# Side-chain replacements in a minibinder against Acidilobus ATPase subunit F

The surface this binder covers is largely hydrophobic, formed by strands, neighbouring helices and a loop, with charged side chains scattered among them. It belongs to subunit F of the archaeal/vacuolar-type H+-ATPase from Acidilobus. The binder is a helical miniprotein of 92 residues.

Target sequence: MSAKEVKVLVVGDEQSLPLFRMAGMSVLKASNQSEAEEAVKRGVEEGYGLIVVLKHIVSDEESLRRIVAGTGSVVFVLPTKWSKAEPINIERLLAEALGLG

Starting binder: SDELALNKVIKILAKIFGKIGAPKEGIFLANILNKIPSKRGAVVFALAIAMFAVGDDGVKLSKEDKQELKRIAEKVGKPAQAKEIKKILDNN

The two are predicted to dock like this:
Amino acid sequence: MSAKEVKVLVVGDEQSLPLFRMAGMSVLKASNQSEAEEAVKRGVEEGYGLIVVLKHIVSDEESLRRIVAGTGSVVFVLPTKWSKAEPINIERLLAEALGLG
Amino acid sequence: SDELALNKVIKILAKIFGKIGAPKEGIFLANILNKIPSKRGAVVFALAIAMFAVGDDGVKLSKEDKQELKRIAEKVGKPAQAKEIKKILDNN
Repeated sequence: MSAKEVKVLVVGDEQSLPLFRMAGMSVLKASNQSEAEEAVKRGVEEGYGLIVVLKHIVSDEESLRRIVAGTGSVVFVLPTKWSKAEPINIERLLAEALGLG
Repeated sequence: SDELALNKVIKILAKIFGKIGAPKEGIFLANILNKIPSKRGAVVFALAIAMFAVGDDGVKLSKEDKQELKRIAEKVGKPAQAKEIKKILDNN
């Protein structure tokens, strides 16, 4: 198993990025889908293995996934308004995450 | 230790992602967090995601989970980071 480091870029609007910037993350401003697509392309070109895009600026997640397809980078669209609760098996999720099963 | 702190935050993140119906995203995120070379950096990033999730009208956390995140933020984060995190959690 190779020890590969993941370089992370967070893409979002100016009001949302300060928290991630405070956390020491690389950030890039984007206020809408078109800018998010450009930022994701930049993240791929600059060698970011993980590109986190805040969901509230995204209207087409599949377009973002197409941009990173075959490039070695992964885009993760982070939910940004979380008002829904669903019953789900948390024990199974934790076991899979910790055990890598 | 920082590894123990990371595991605790990952556990809380799994609850958050479960509540929003995104369990696969939670698992993916946990795998990525474990690959970040600085465990302290990984904890701070995980805390930032959690704080974003509980922001304005976000996921409600139990009293116990909020206290745990506050404790971890004070232990692992810089003073300014810990203050901001506590402020967000106090409003949750």

Every structure here is computed, and every effect reflects a prediction model's assessment of the interface rather than a measurement.

At the start, the binder's third helix lays Phe45, Ala48 and Phe52 around target Phe20. Its second helix covers target Leu50 and Phe76, its first reaches target Leu78, Pro79 and Trp82, and its fifth meets target Met22. Each mutant alters the binder and is compared with the parent sequence, meaning the best design so far.

## Mutant 1: Phe52→Ile

Binder Phe52, on the third helix, lies against target Ser16, Leu19, Phe20 and Thr80. With isoleucine there, predicted binding is about the same, and the parent sequence stays.

Ile52 keeps target Phe20 and Thr80. The binder shifts, bringing its Ala48 to target Leu19 and its Ile49 to target Leu78, which may compensate for the missing ring.

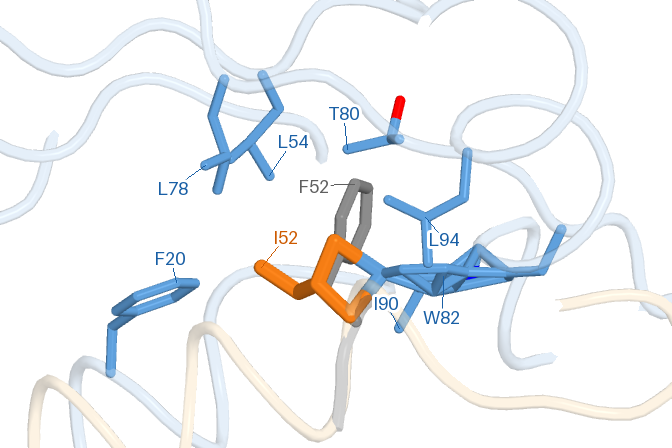
Phe52→Ile near target Phe20, Leu78 and Thr80, with the old side chain in gray overlaid on the new pose, the new one in orange and target residues in blue. Only one of the repeated predictions is pictured each time, with dashes for its possible hydrogen bonds; the discussion ignores those that don't recur across predictions.

## Mutant 2: Lys15→Val and Val59→Leu

Binder Lys15, on the first helix, has no lasting target contact, while Val59, in a loop, grazes target Trp82. The modelled interface is no better or worse, and neither replacement is kept.

The longer Leu59 rests on target Trp82 in a shifted pose, and Val15 stays unengaged. An added contact need not bring a net gain.

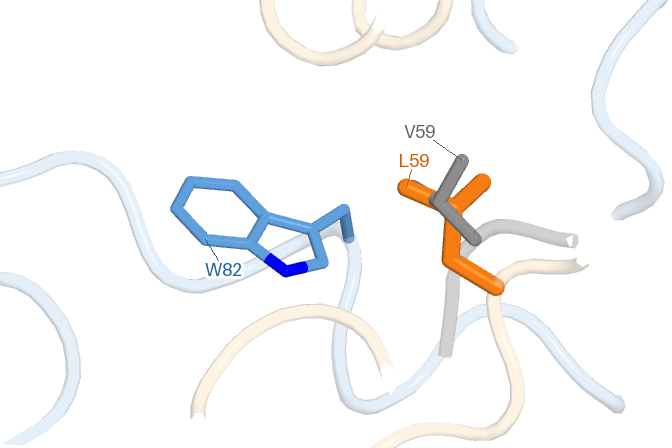
Val59→Leu beside target Trp82, with the old binder overlaid on the new pose.

## Mutant 3: Phe52→Val and Ile88→Lys

Binder Phe52 covers the patch around target Leu19 and Phe20, and Ile88, on the fifth helix, just brushes that leucine. This mutant is a poorer predicted binder and is set aside.

The model cannot place it reliably, so no new contacts can be read. Valine may cover too little, or lysine may bring charge too near a nonpolar surface; the pair does not separate these possibilities.

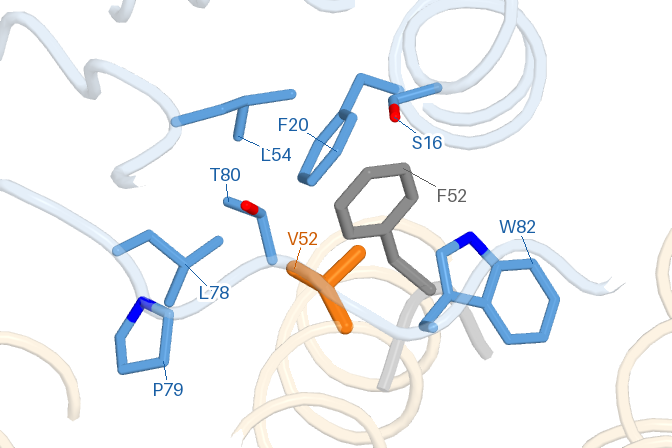
Phe52→Val with target Ser16, Phe20, Leu78 and Thr80.

## Mutant 4: Gln81→Leu and Glu84→Asp

Both residues sit on the binder's fifth helix against target Met22, and Gln81 also hydrogen-bonds to that methionine's backbone. The predicted effect is neutral, leaving the parent sequence unchanged.

After a shift in pose, both new side chains still meet target Met22, and Leu81 adds target Ala23. Extra nonpolar contact perhaps offsets the lost hydrogen bond.

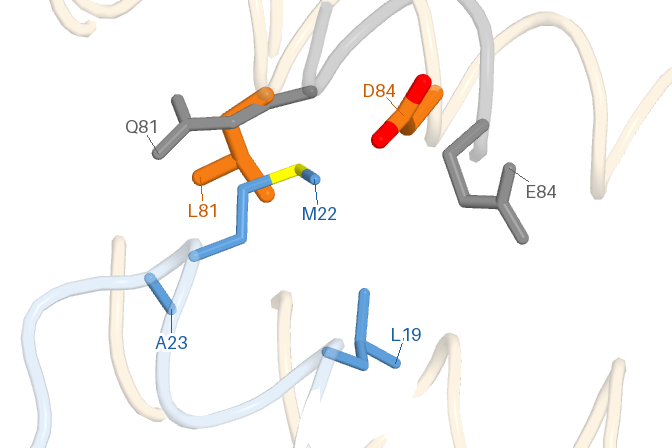
Gln81→Leu and Glu84→Asp with target Leu19, Met22 and Ala23.

## Mutant 5: Ala53→Leu

Binder Ala53, on the third helix, touches target Trp82. With leucine in its place, the design is predicted to bind far more tightly and becomes the parent sequence.

Leu53 itself only skims target Pro79, Thr80 and Lys81. Elsewhere, binder Phe45 gains target Leu50, binder Ile49 gains target Leu78, and binder Lys78 gains target Ala23, although the hydrogen bond from binder Gln81 goes. This lone replacement earns the credit, but its light contacts hardly explain so large an effect. It may help the whole helix settle against the target.

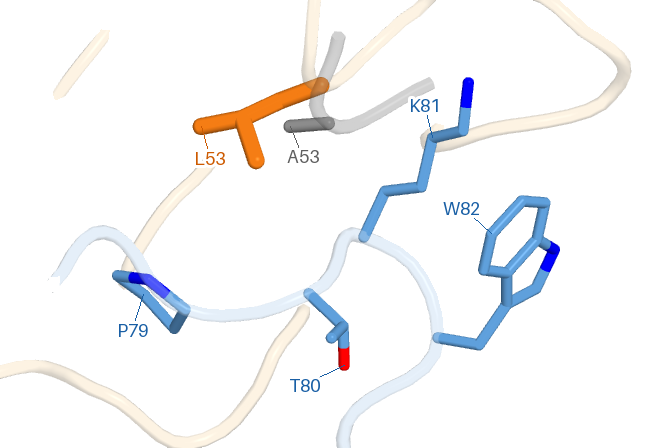
Ala53→Leu beside target Pro79, Thr80, Lys81 and Trp82.

## Mutant 6: Ile10→Val and Glu84→Tyr

In the new parent sequence, Ile10 on the first helix meets target Leu98, and Glu84 lies against target Met22. The modelled interface deteriorates, so both replacements are dropped.

Tyr84 spans target Leu19 and Met22, but Val10 has no stable partner. The binder moves and loses contacts with target Ala85, Ile88 and Leu94. Either the shorter valine or the bulkier tyrosine could be responsible.

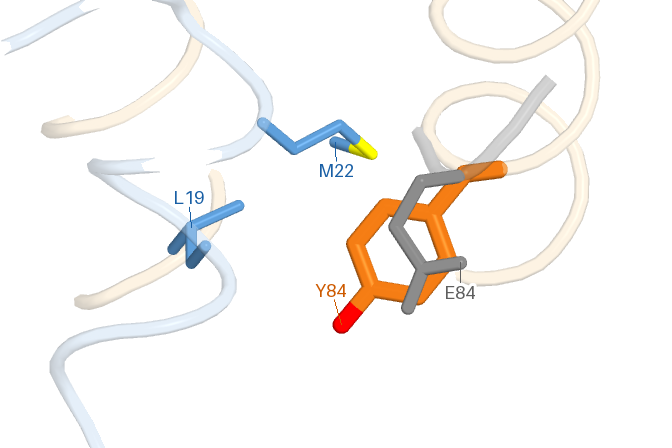
Glu84→Tyr with target Leu19 and Met22.

## Mutant 7: Ile20→Met and Leu53→Phe

Binder Ile20, on the first helix, rests on target Pro79, and Leu53 lightly touches the same target loop. The predicted effect is strongly negative, and the parent sequence stands.

Met20 keeps target Pro79, while Phe53 presses against target Leu78, Pro79 and Thr80. The pose changes, and binder Phe17 loses target Phe76. The rigid ring may be too large for this spot, though the more flexible methionine could also contribute.

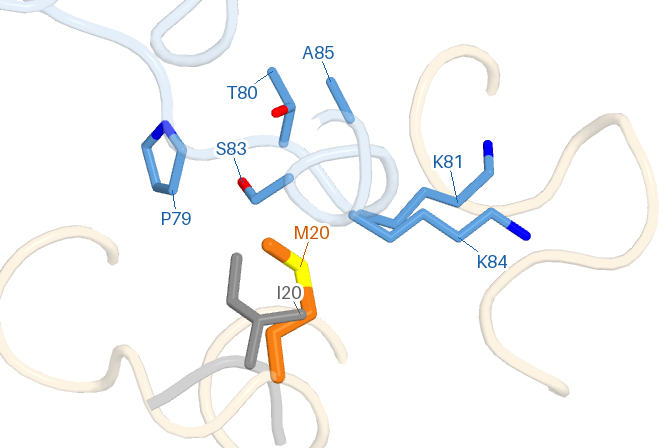
Ile20→Met beside target Pro79, Thr80, Lys81 and Ala85.

## Mutant 8: Ile49→Tyr and Asp56→Tyr

On the binder's third helix, Ile49 contacts target Leu78 and Asp56 forms a salt bridge with target Lys81. The double tyrosine mutant is a much poorer predicted binder and is discarded.

No dependable arrangement of the complex emerges. Crowding at position 49 and removal of the charge at 56 are both plausible causes.

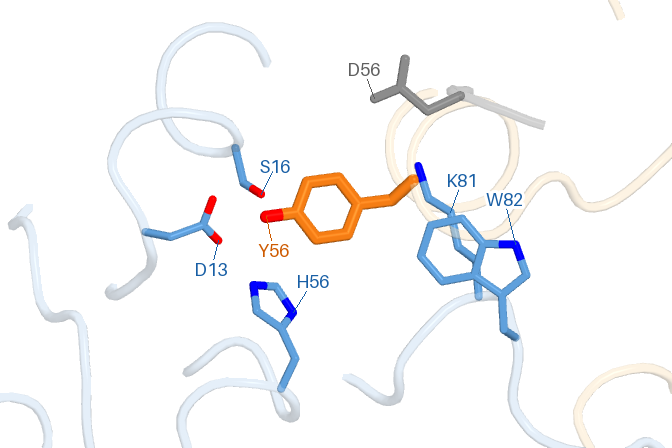
Asp56→Tyr, laid onto the earlier design's pose, near target Ser16, Lys81 and Trp82.

## Mutant 9: Ile10→Val and Asp56→Leu

Binder Ile10 touches target Leu98, and binder Asp56 pairs with target Lys81. Together these replacements are predicted to diminish binding, and neither is retained.

Val10 again disengages as the binder shifts. Leu56 cannot form a salt bridge and only grazes target Ser16 and Trp82. Both positions have now appeared in unfavorable pairs twice, which suggests that the original residues are useful without isolating either.

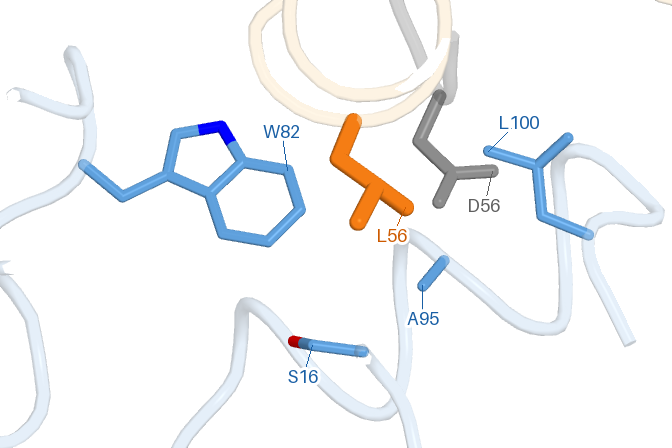
Asp56→Leu near target Ser16 and Trp82, with the old binder overlaid on the new pose.

## Mutant 10: Phe52→Leu

Binder Phe52 now contacts target Ser16, Phe20, Leu54 and Leu78, and its backbone hydrogen-bonds to target Lys81. The leucine mutant is predicted to bind more weakly, so phenylalanine stays.

Leu52 meets target Phe20, Leu54 and Thr80 in an altered pose without that hydrogen bond. Because isoleucine is tolerated in the starting design, side-chain shape or the changed surroundings seem likelier causes than loss of the ring alone.

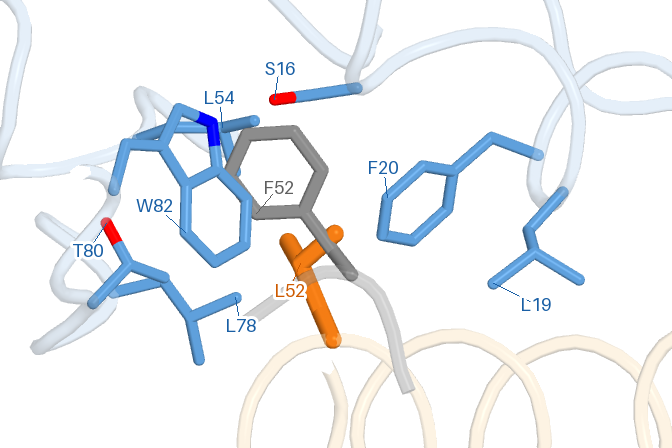
Phe52→Leu among target Phe20, Leu54, Leu78 and Thr80.

## Mutant 11: Phe28→Glu and Phe45→Leu

Binder Phe28, on the second helix, covers target Val74 and Phe76. Binder Phe45, on the third, sits among target Val8, Met25, Leu50 and Val52. The modelled interface improves, and both replacements enter the parent sequence.

Glu28 forms a salt bridge with target Arg65 while still lying against target Phe76. Leu45 keeps target Val8 and Met25, and binder Ile32 gains target Val74. The charge pair is an appealing explanation, but the smaller leucine may also fit better. Contacts with target Ala85, Ile88 and Leu94 disappear here too, so their loss alone probably does not explain mutant 6.

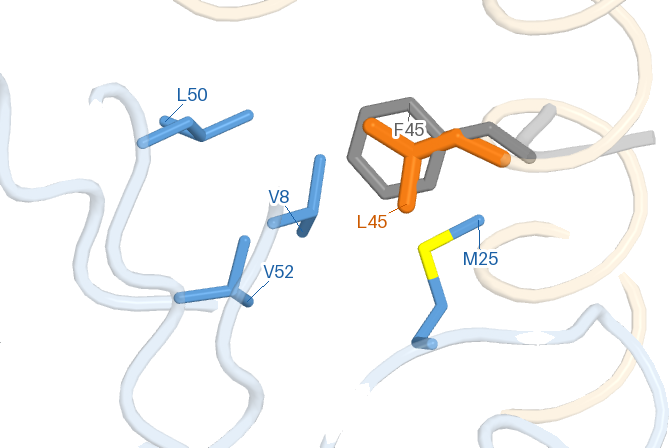
Phe45→Leu with target Val8, Met25, Leu50 and Val52.

## Mutant 12: Glu3→Arg

Binder Glu3, early in the first helix, makes no persistent contact with the target. Reversing its charge leaves predicted binding essentially unchanged, and the replacement is not adopted.

Arg3 finds no partner either, as expected for a position outside the interface.

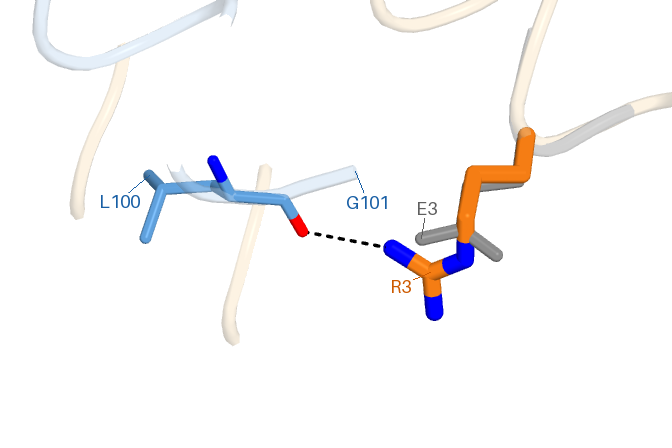
Glu3→Arg with target Leu100 and Gly101, the old binder overlaid on the new pose.

## Mutant 13: Leu29→His and Ile32→Lys

Both residues on the binder's second helix contact target Phe76, and Ile32 also reaches target Leu50 and Val74. The modelled interface deteriorates sharply, and the parent sequence is retained.

His29 touches target Phe76 and Leu78, and Lys32 touches target Val74 and Phe76, while binder Phe17 loses target Phe76. Contact thus persists with different chemistry. Polar groups probably give up water on these hydrophobic strands without gaining partners, though each replacement's share is unknown.

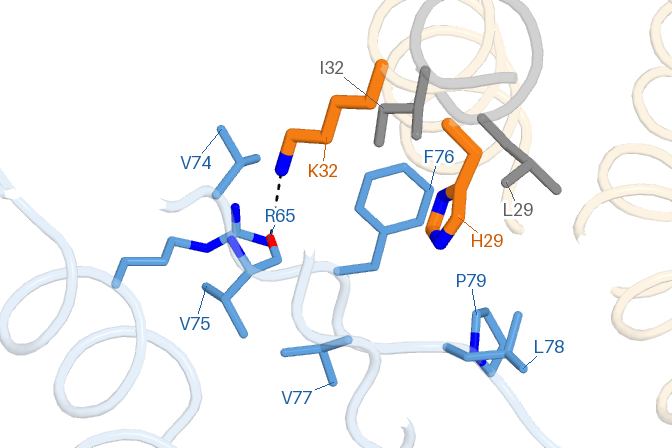
Leu29→His and Ile32→Lys with target Val74, Phe76 and Leu78.

## Mutant 14: Phe52→Thr

Binder Phe52 lies against target Ser16, Phe20, Leu54 and Leu78. The threonine mutant is a comparable predicted binder and does not displace the parent sequence.

Thr52 keeps target Phe20 and Leu78, and contacts elsewhere with target Ile88, Leu93 and Leu94 may compensate for its small size. Threonine and isoleucine both branch next to the backbone, unlike leucine. So does valine, however, whose mutant fares worse with a second replacement, and the differing parent sequences further weaken any rule about shape.

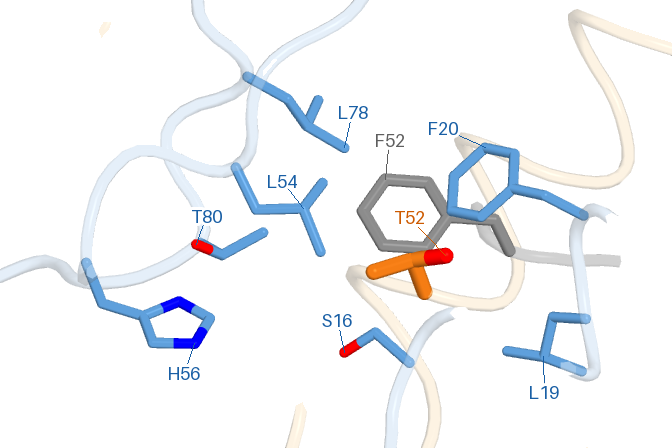
Phe52→Thr among target Ser16, Phe20, Leu54 and Leu78.

## Mutant 15: Glu25→Lys and Ile49→Phe

Binder Glu25, on the second helix, lies across target Phe76 and Pro79, and binder Ile49 meets target Leu78. The predicted effect is negative, so neither replacement goes forward.

Lys25 gains a salt bridge with target Glu61 and a hydrogen bond to the backbone of target Val77, but approaches the positive target Arg65. Phe49 reaches target Phe20, Val52 and Leu78. Charge repulsion or crowding by the ring may outweigh the added contacts.

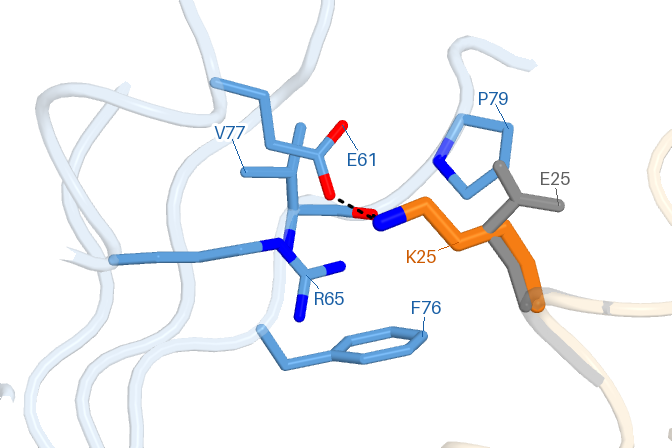
Glu25→Lys near target Glu61, Arg65 and Val77, with the old binder overlaid on the new pose.

## Mutant 16: Gly41→Leu and Asp57→His

At opposite ends of the binder's third helix, Gly41 has only a glancing contact with target Glu5, and Asp57 has no regular partner. The pair is predicted to boost binding, and both replacements are kept.

Leu41 reaches target Met25. His57 hydrogen-bonds to the backbone of target Pro79 and rests against target Lys81, while binder Leu53 gains target Leu78. The helix may now be held better at both ends, although either replacement could supply most of the benefit.

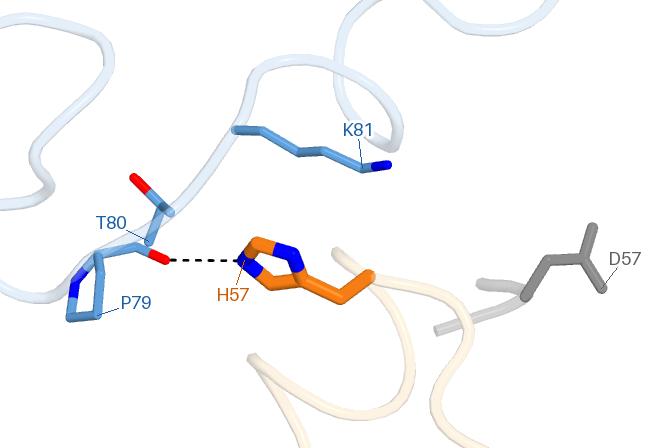
Asp57→His beside target Pro79, Thr80 and Lys81, with the old binder overlaid on the new pose.

## The resulting design

Mutant 16 ranks highest in the series and is a far better predicted binder than the start. It carries Phe28→Glu, Gly41→Leu, Phe45→Leu, Ala53→Leu and Asp57→His.

Final binder: SDELALNKVIKILAKIFGKIGAPKEGIELANILNKIPSKRLAVVLALAIAMFLVGDHGVKLSKEDKQELKRIAEKVGKPAQAKEIKKILDNN

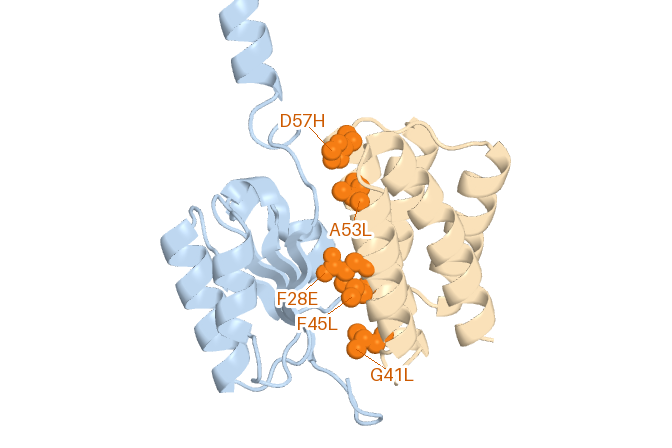
The final complex, with the target in pale blue, the binder in pale orange and side chains that differ from the start as orange spheres.

## What this target wants from a binder

The predictions favor a third helix with a largely aliphatic face: leucines at binder positions 41 and 45 against target Met25, and Ile49 and Leu53 against target Leu78. Leu53 has the clearest support, since its large gain comes from a single replacement. Binder position 52 covers target Phe20, where phenylalanine serves, isoleucine and threonine are tolerated in the backgrounds tried, and leucine is disfavored.

On the second helix, the predictions favor hydrophobic Leu29 and Ile32 over target Phe76. Polar residues appear to suit positions with a matching partner: binder Glu28 beside target Arg65, and binder Asp56 and His57 along the target loop from Pro79 to Lys81.

They argue against polar side chains at binder positions 29 and 32, aromatic rings at 49 and 53, positive charge near target Arg65, and giving up binder Ile10 or Asp56. Each of these cautions rests on paired replacements, so it applies more firmly to the combinations tried than to any one residue.